Biochemist: The target is a Trm112 family protein from Planctomycetota: MTHRKTNPLQRVIDLELLQLLCCPVDRSPLHEAGPDLLNAINEAIQKNALYTLSGRPVQKQVHGVLVRRDNSVGYLIHDFIPALIGEEGVDLAPFERVSLS

The starting nanobody, numbered sequentially, is: QVQLQESGGGLVQAGGSLRLSCAASGTISSIIYTGWYRQAPGKEREFVATIYINGGTLYADSVKGRFTISRDNAKNTVYLQMNSLKPEDTAVYYCAVRLPNYGGYAGEGLYWGQGTQVTVSS

A model of the two together, with the target as the first chain:
């Protein structure tokens, strides 16, 4: 598994590593967001319309998002480092339309 | 400690307009966002629109261009202006406010109103 790619919007986290990660709150499995959700989140960041659950504004574009199995919370990947801290998660309810498409 | 009161629902013909209000009261620290969601009979609740503390907005694709969310900070009230209504917009509309949540559970710090019915006849 490699992070270098010839296609845009490839996986940021090695699949072997991803299998070892879980939600820091409820330990449920995580998957990496597809390109539509990633783009929607980065557009929201560009519009200053994204906050963590603790109320911290998210101001830097992300390389990826790890999504909990129930699709309710996402954990942001900055500089290829996932932020697996419960209060740093983002509420995905405003993006559920993207998840369906 | 947070109380939300929705109003402005009702019966309207297709193509018409309604304005929903969500007034917040009680012990309110910083509201991160206020959002509108809706639930039609037999369907899951779905996102409609959100306005964040900094004024940023997000909309569901199904309502873009027809619905506008806004806020009056003096009244602690958020509005949803709904134009060009369609029968598919028929639902109970709920407002929700997000307060800071340090435990990491998406359901904590999220407070809901009791809902207001919107019915759009063809």
């Amino acid at each position: 598994m490699t992070h270098r790619k010839t296609n845009p919007l490839q996986r940021v986290i090695d699949l072997e590593l991803l299998q070892l990660l879980c939600c820091p709150v409820d330990r449920s499995p995580l998957h990496e967001a597809g390109p539509d959700l990633l783009n929607a989140i980065n557009e929201a960041i560009q519009k200053n319309a994204l906050y963590t659950l603790s109320g911290r504004p998210v101001q830097k574009q992300v390389h990826g998002v790890l999504v909990r199995r129930d699709n309710s919370v996402g954990y942001l990947i900055h500089d290829f480092i996932p932020a697996l801290i419960g209060e740093e998660g983002v509420d995905l309810a405003p993006f559920e339309r993207v998840s369906l498409s | 400690q947070v109380q939300l009161q929705e109003s402005g629902g009702g019966l309207v013909q297709a193509g018409g307009s309604l304005r929903l209000s969500c007034a917040a009261s009680g012990t309110i620290s910083s509201i991160i966002y206020t959002g509108w969601y809706r639930q039609a009979p037999g369907k899951e609740r779905e996102f409609v629109a959100t306005i964040y503390i900094n004024g940023g907005t997000l909309y569901a694709d199904s309502v873009k261009g027809r619905f506008t969310i806004s806020r009056d900070n003096a009244k602690n009230t958020v509005y949803l202006q709904m134009n060009s209504l369609k029968p598919e917009d028929t639902a109970v509309y709920y407002c929700a406010v997000r307060l800071p949540n340090y435990g990491g559970y998406a359901g904590e710090g999220l407070y809901w109103g009791q809902g207001t019915q919107v019915t759009v006849s063809s």

Structural biologist: All structures and binding changes here come from computation, not measurement.

Biochemist: The first round is Pro100Val/Asn101Asp in the nanobody's CDR3. Pro100 grazes target Leu53 and Ser54, while Asn101 packs on Leu53 and hydrogen-bonds to it, backbone to backbone. What happens?

Structural biologist: The pair is predicted to impair binding severely, leaving no reliable pose. A charge beside hydrophobic Leu53 may be costly. The starting design remains our template, the best so far.

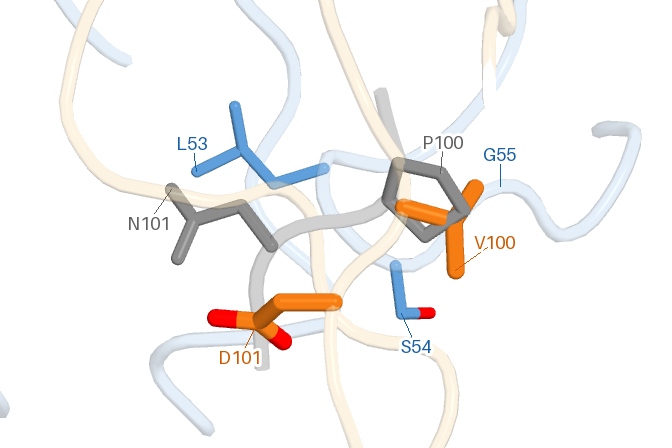
Pro100Val/Asn101Asp overlaid on the earlier pose near target Leu53 and Ser54, with old side chains gray, new ones orange and target residues blue. Throughout, dashed lines are the polar contacts of just the one model drawn; the discussion ignores those that don't recur across predictions.

Biochemist: And Tyr52Leu/Asn54Gly in CDR2? Tyr52 lies against target Ala49 and Tyr51; Asn54 touches Tyr51 and hydrogen-bonds to target Asn48's backbone.

Structural biologist: Predicted affinity decreases sharply, and the placement becomes uncertain. Losing both an aromatic ring and a hydrogen-bonding amide probably weakens this patch.

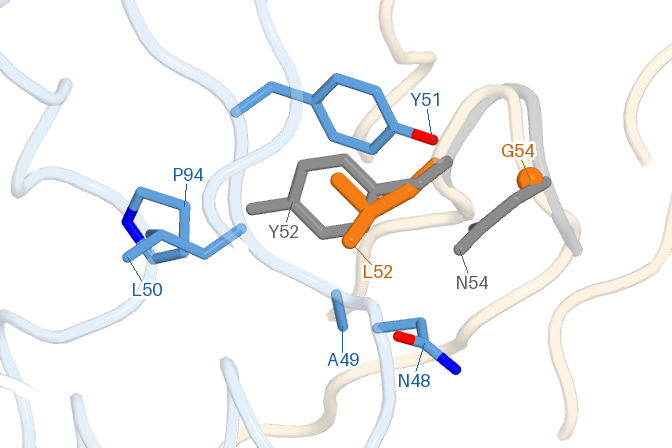
Tyr52Leu/Asn54Gly overlaid on the earlier pose, near target Asn48, Ala49 and Tyr51.

Biochemist: What about Ile32Asp/Gly103Leu? Ile32, in CDR1, rests on target Tyr51 and Gly55; Gly103, in CDR3, brushes target Val25.

Structural biologist: It ranks far lower, without a dependable pose. Aspartate may suit that nonpolar contact poorly, or leucine may crowd the loop.

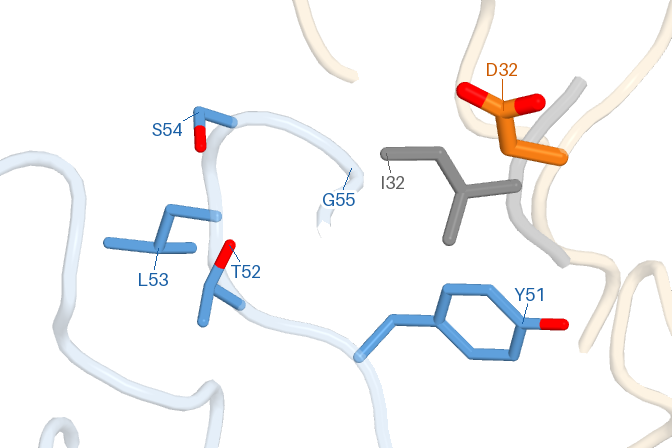
Ile32Asp overlaid on the earlier pose, near target Tyr51 and Gly55.

Biochemist: Next is Leu58Val/Gly104Asn. CDR2's Leu58 contacts target Ala44, Ala49 and Phe95; Gly104 skims target Val25, Leu53, Gly86 and Glu87.

Structural biologist: It comes out far behind in the prediction, with no clear binding mode. Valine may be too short for that hydrophobic patch, though replacing the glycine could also matter.

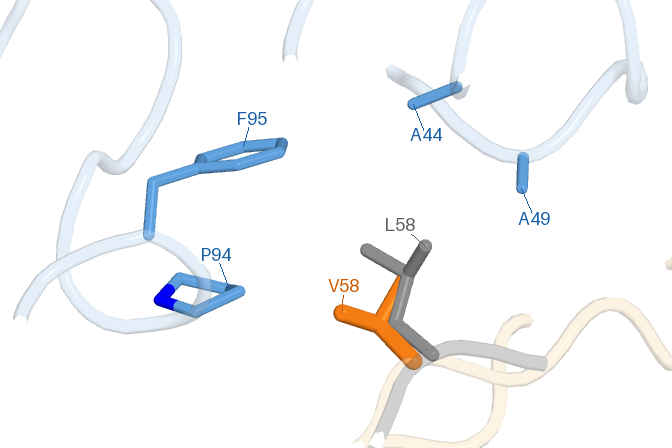
Leu58Val beside target Ala44, Ala49 and Phe95.

Biochemist: How does Tyr102Trp/Tyr105Phe fare? These CDR3 tyrosines lean on target Ser54 and Val25, respectively.

Structural biologist: The predicted effect is strongly negative, and no convincing complex emerges. Both remain aromatic, and the contacts don't explain the loss.

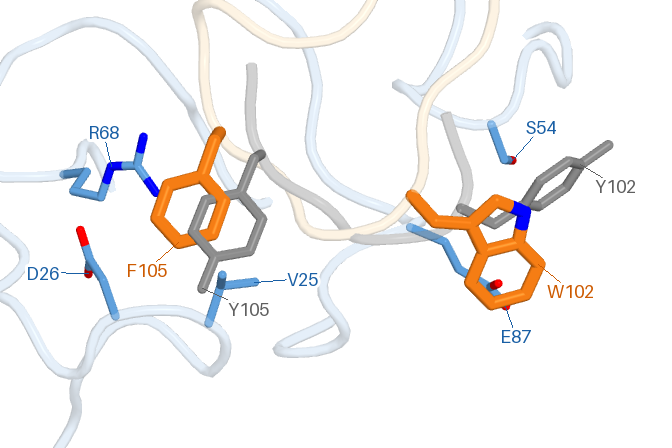
Tyr102Trp/Tyr105Phe near target Ser54 and Val25.

Biochemist: And Leu58Ala/Tyr102Phe, changing the leucine on target Ala44, Ala49 and Phe95 and the tyrosine on Ser54?

Structural biologist: It ranks much lower, again without a reliable pose. Shortening Leu58 recurs here, suggesting that its reach matters.

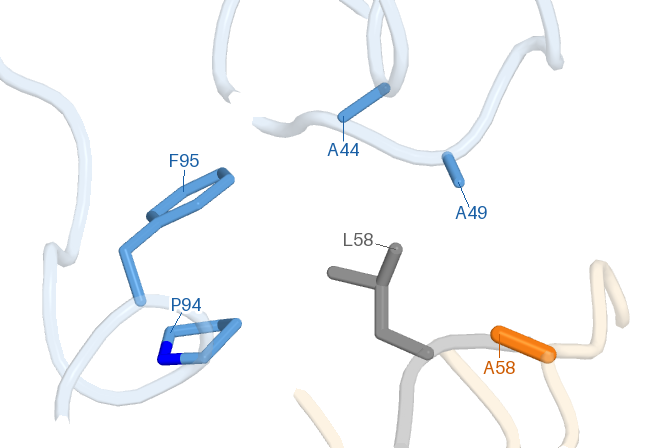
Leu58Ala beside target Ala44, Ala49 and Phe95.

Biochemist: Now Asn54Lys/Pro100Ala/Gly104Asn. Asn54 bonds to target Asn48; the other two sit lightly against the target around Leu53.

Structural biologist: Predicted affinity decreases steeply, and the pose is unresolved. Lysine may not reproduce asparagine's short-range hydrogen bond, but any of these substitutions could contribute.

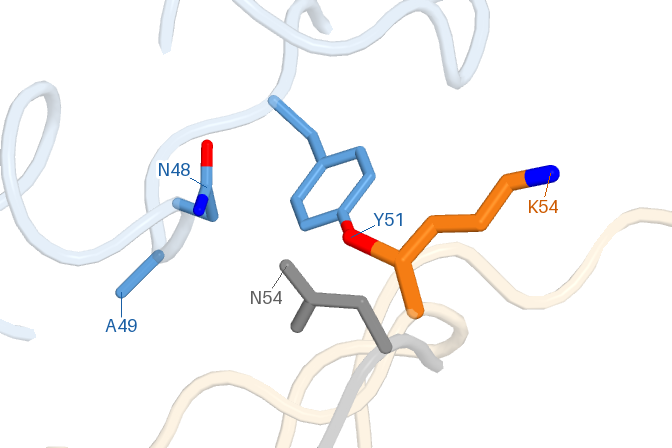
Asn54Lys near target Asn48 and Tyr51.

Biochemist: What about Tyr33His/Tyr105Asp? CDR1's Tyr33 hydrogen-bonds to target Asp91, and Tyr105 packs against target Val25.

Structural biologist: This is predicted to improve binding and becomes the template. His33 keeps the hydrogen bond, Asp105 only grazes Val25, and the nanobody's Ala106 now meets target Leu53. Smaller side chains may let the loops settle closer.

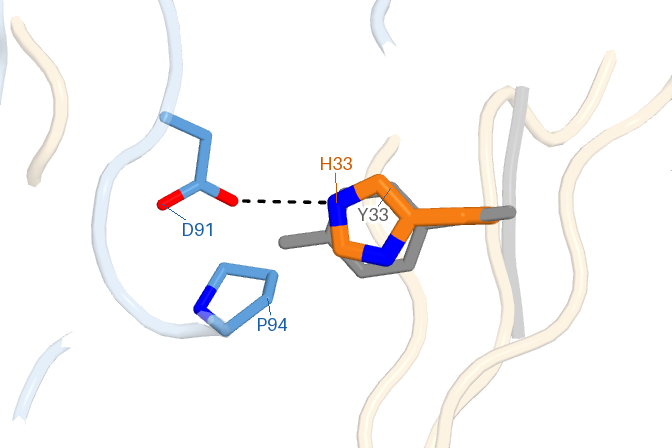
Tyr33His beside target Asp91 and Pro94.

Biochemist: Then Tyr102Asn/Gly104Phe/Ala106Phe? Tyr102 lies on target Ser54, Gly104 skims the Val25 region, and Ala106 touches target Leu53 and Ser72.

Structural biologist: It comes out behind in the prediction. Phe106 reaches target Val25, Leu53, Arg68 and Val73, but Phe104 only brushes Val25 and Asn102 has no lasting contact. The added bulk apparently cannot make up for losing the ring on Ser54.

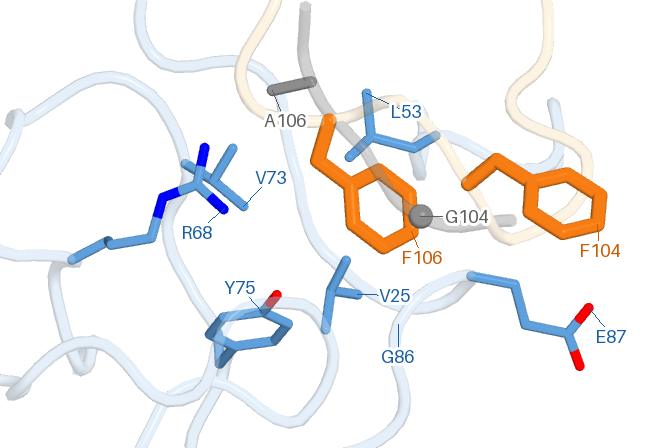
Gly104Phe/Ala106Phe near target Val25, Leu53, Arg68 and Val73.

Biochemist: And Tyr52Thr/Arg98Phe? Tyr52 covers target Ala49, Leu50 and Tyr51; CDR3's Arg98 forms a salt bridge with target Asp91.

Structural biologist: The predicted effect is heavily negative, with no trustworthy pose. Threonine offers little packing surface and phenylalanine cannot pair with a carboxylate, so both are plausible causes.

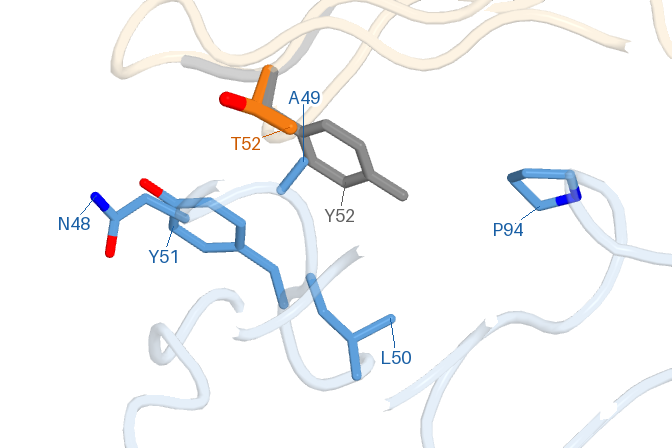
Tyr52Thr overlaid on the earlier pose, near target Ala49, Leu50 and Tyr51.

Biochemist: Next comes Pro100Val/Tyr102Phe/Gly107Arg, all in CDR3. Pro100 grazes target Leu53 and Ser54, Tyr102 rests on Ser54, and Gly107 has no stable contact.

Structural biologist: Predicted affinity increases, making this the template. Val100 and Phe102 both pack on Ser54, and Arg107 forms a salt bridge with target Asp26, despite the like charge of target Arg68 nearby. The nanobody's Ile32 and Arg98 also gain contact with Leu53, and His33 with target Pro94. Tighter packing and the charge pair may both help. In hindsight, Asn101Asp and Leu58Ala look the likelier liabilities in their rounds.

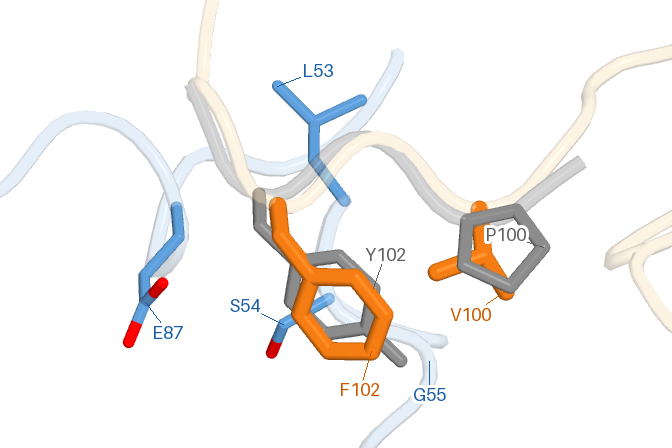
Pro100Val/Tyr102Phe near target Leu53 and Ser54.

Biochemist: What about His33Tyr/Phe102Tyr/Arg107Lys? These currently engage target Asp91 and Pro94, Ser54, and Asp26, respectively.

Structural biologist: It ranks lower. Both tyrosines retain those contacts, but Lys107 loses the salt bridge while staying near Arg68, and the nanobody's Thr50 leaves Pro94. New hydrogen bonds from its Tyr37 and Tyr52 to the target backbone seem not to compensate.

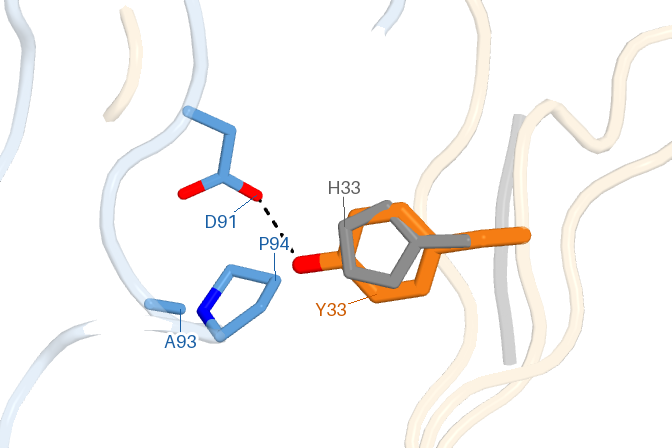
His33Tyr beside target Asp91 and Pro94.

Biochemist: And Ile53Glu/Arg98Tyr? Ile53, in CDR2, lies against target Tyr51; Arg98 touches target Leu53 and pairs with Asp91.

Structural biologist: This is predicted to impair binding greatly, and the pose becomes uncertain. Removing Arg98 again suggests that its charge matters, although glutamate beside Tyr51 may also hurt.

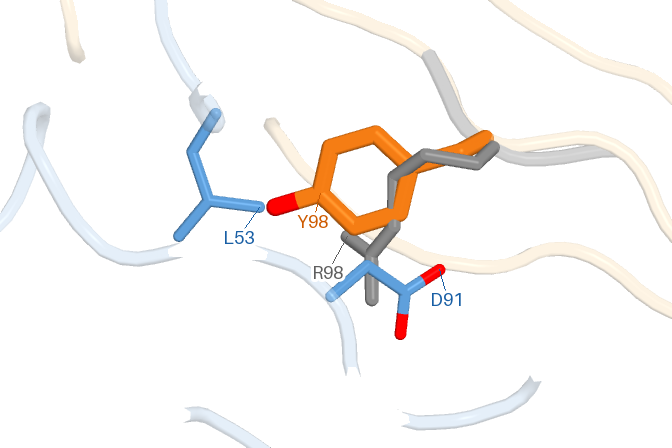
Arg98Tyr overlaid on the earlier pose, near target Leu53 and Asp91.

Biochemist: How about Asp105Gln/Arg107Tyr? Asp105 now packs on target Val25, while Arg107 pairs with target Asp26, close to Arg68.

Structural biologist: It falls far behind in the prediction, with no settled pose. Both charges disappear, perhaps spoiling the match with this mixed-charge surface.

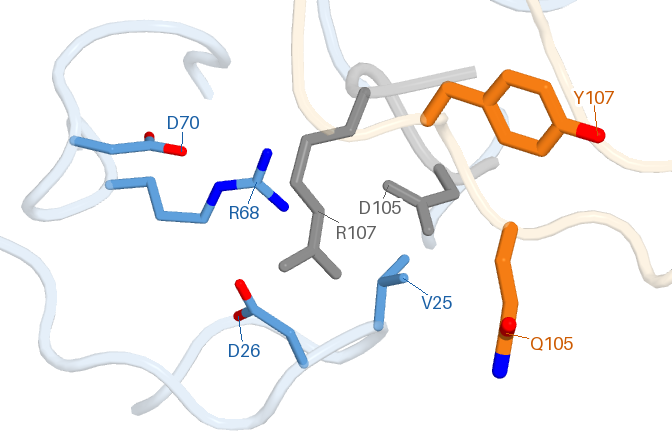
Asp105Gln/Arg107Tyr near target Val25, Asp26 and Arg68.

Biochemist: Then Gly56Ala/Ala106Pro? CDR2's Gly56 just brushes target Ala49, and Ala106 now contacts target Val73.

Structural biologist: The predicted effect is positive, so this becomes the template. Ala56 packs on Ala49, Pro106 sits against target Arg68, Ser72 and Val73, and the nanobody's Tyr52 hydrogen-bonds to Ala49's backbone. These compact additions may fill gaps and stiffen both loops.

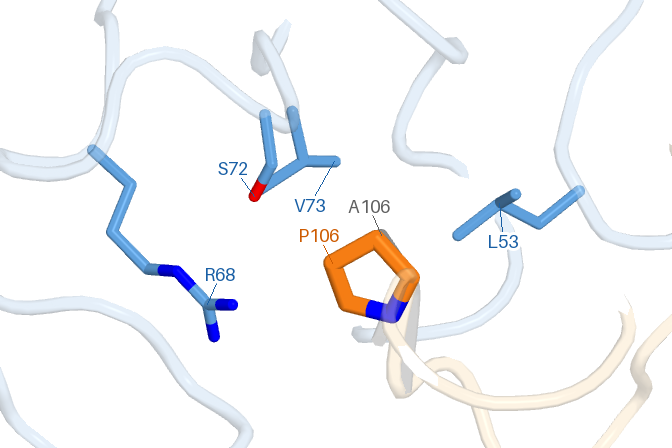
Ala106Pro against target Arg68, Ser72 and Val73.

Biochemist: And Thr50Ile/Tyr52His/Asn54Leu in CDR2? Thr50 touches target Pro94, Tyr52 spans target Ala49 to Tyr51, and Asn54 hydrogen-bonds to target Asn48 and Tyr51.

Structural biologist: Predicted affinity decreases greatly. Ile50 still touches Pro94 and His52 keeps the bond to Ala49, but His52 loses target Leu50 and Leu54 forms neither hydrogen bond. The nanobody's His33 and Leu58 also lose target Pro94 and Phe95, respectively, suggesting that the damage spreads.

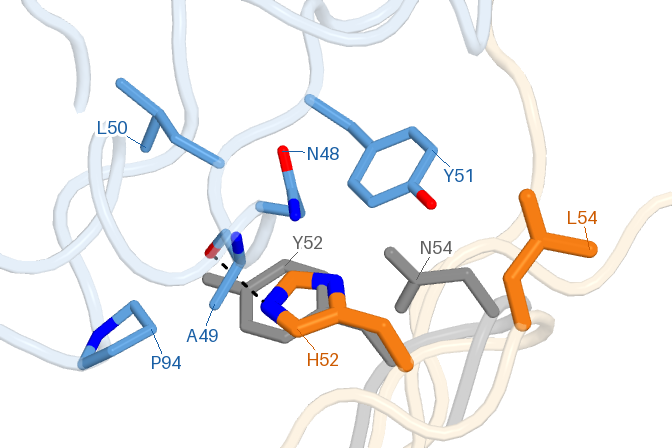
Tyr52His/Asn54Leu near target Asn48, Leu50 and Tyr51.

Biochemist: What about His33Asn/Ile53Gln? His33 bonds to target Asp91 and touches Pro94; Ile53 packs on target Tyr51.

Structural biologist: It ranks about level, so the template stays. Gln53 still packs on Tyr51, while Asn33 has no lasting contact. A new salt bridge between framework Glu46 and target Arg97 may offset that loss.

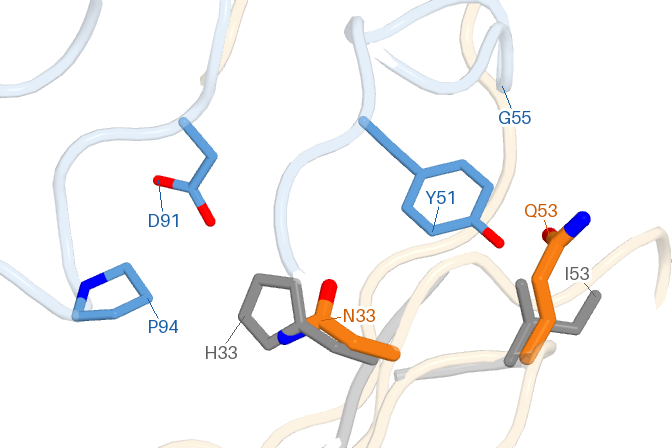
His33Asn/Ile53Gln near target Tyr51, Asp91 and Pro94.

Biochemist: Which design is best overall?

Structural biologist: The template carrying Tyr33His/Gly56Ala/Pro100Val/Tyr102Phe/Tyr105Asp/Ala106Pro/Gly107Arg ranks far higher than the start, with a confidently predicted interface: QVQLQESGGGLVQAGGSLRLSCAASGTISSIIHTGWYRQAPGKEREFVATIYINGATLYADSVKGRFTISRDNAKNTVYLQMNSLKPEDTAVYYCAVRLVNFGGDPREGLYWGQGTQVTVSS

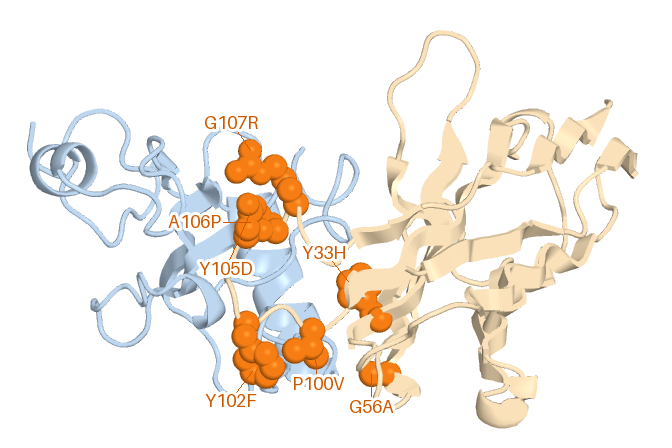
The final complex, with the target pale blue, the nanobody pale orange and changed side chains as orange spheres.

Biochemist: So what does this target want from a binder?

Structural biologist: Substitutions always came in groups, so individual roles are inferred. The predictions favor a close fit along the target's loop from Asn48 to Gly55. On the nanobody, that means nonpolar Ile32, aromatic Tyr52, hydrogen-bonding Asn54 and small Ala56, with Leu58 long enough to reach target Phe95.

In CDR3, they favor Arg98 opposite target Asp91, Asn101's backbone bond to target Leu53, Val100 and Phe102 on target Ser54, and compact Asp105 and Pro106. Arginine appears preferable at 107, though its bridge to target Asp26 is absent from the final model. Framework Glu44 and Arg45 complement target Arg97 and Glu96, while nanobody positions 33 and 53 tolerate neutral amides.

The predictions argue against shortening Leu58, replacing Tyr52, Asn54 or Arg98, enlarging the glycines at 103 and 104, and placing acidic side chains at 32, 53 or 101.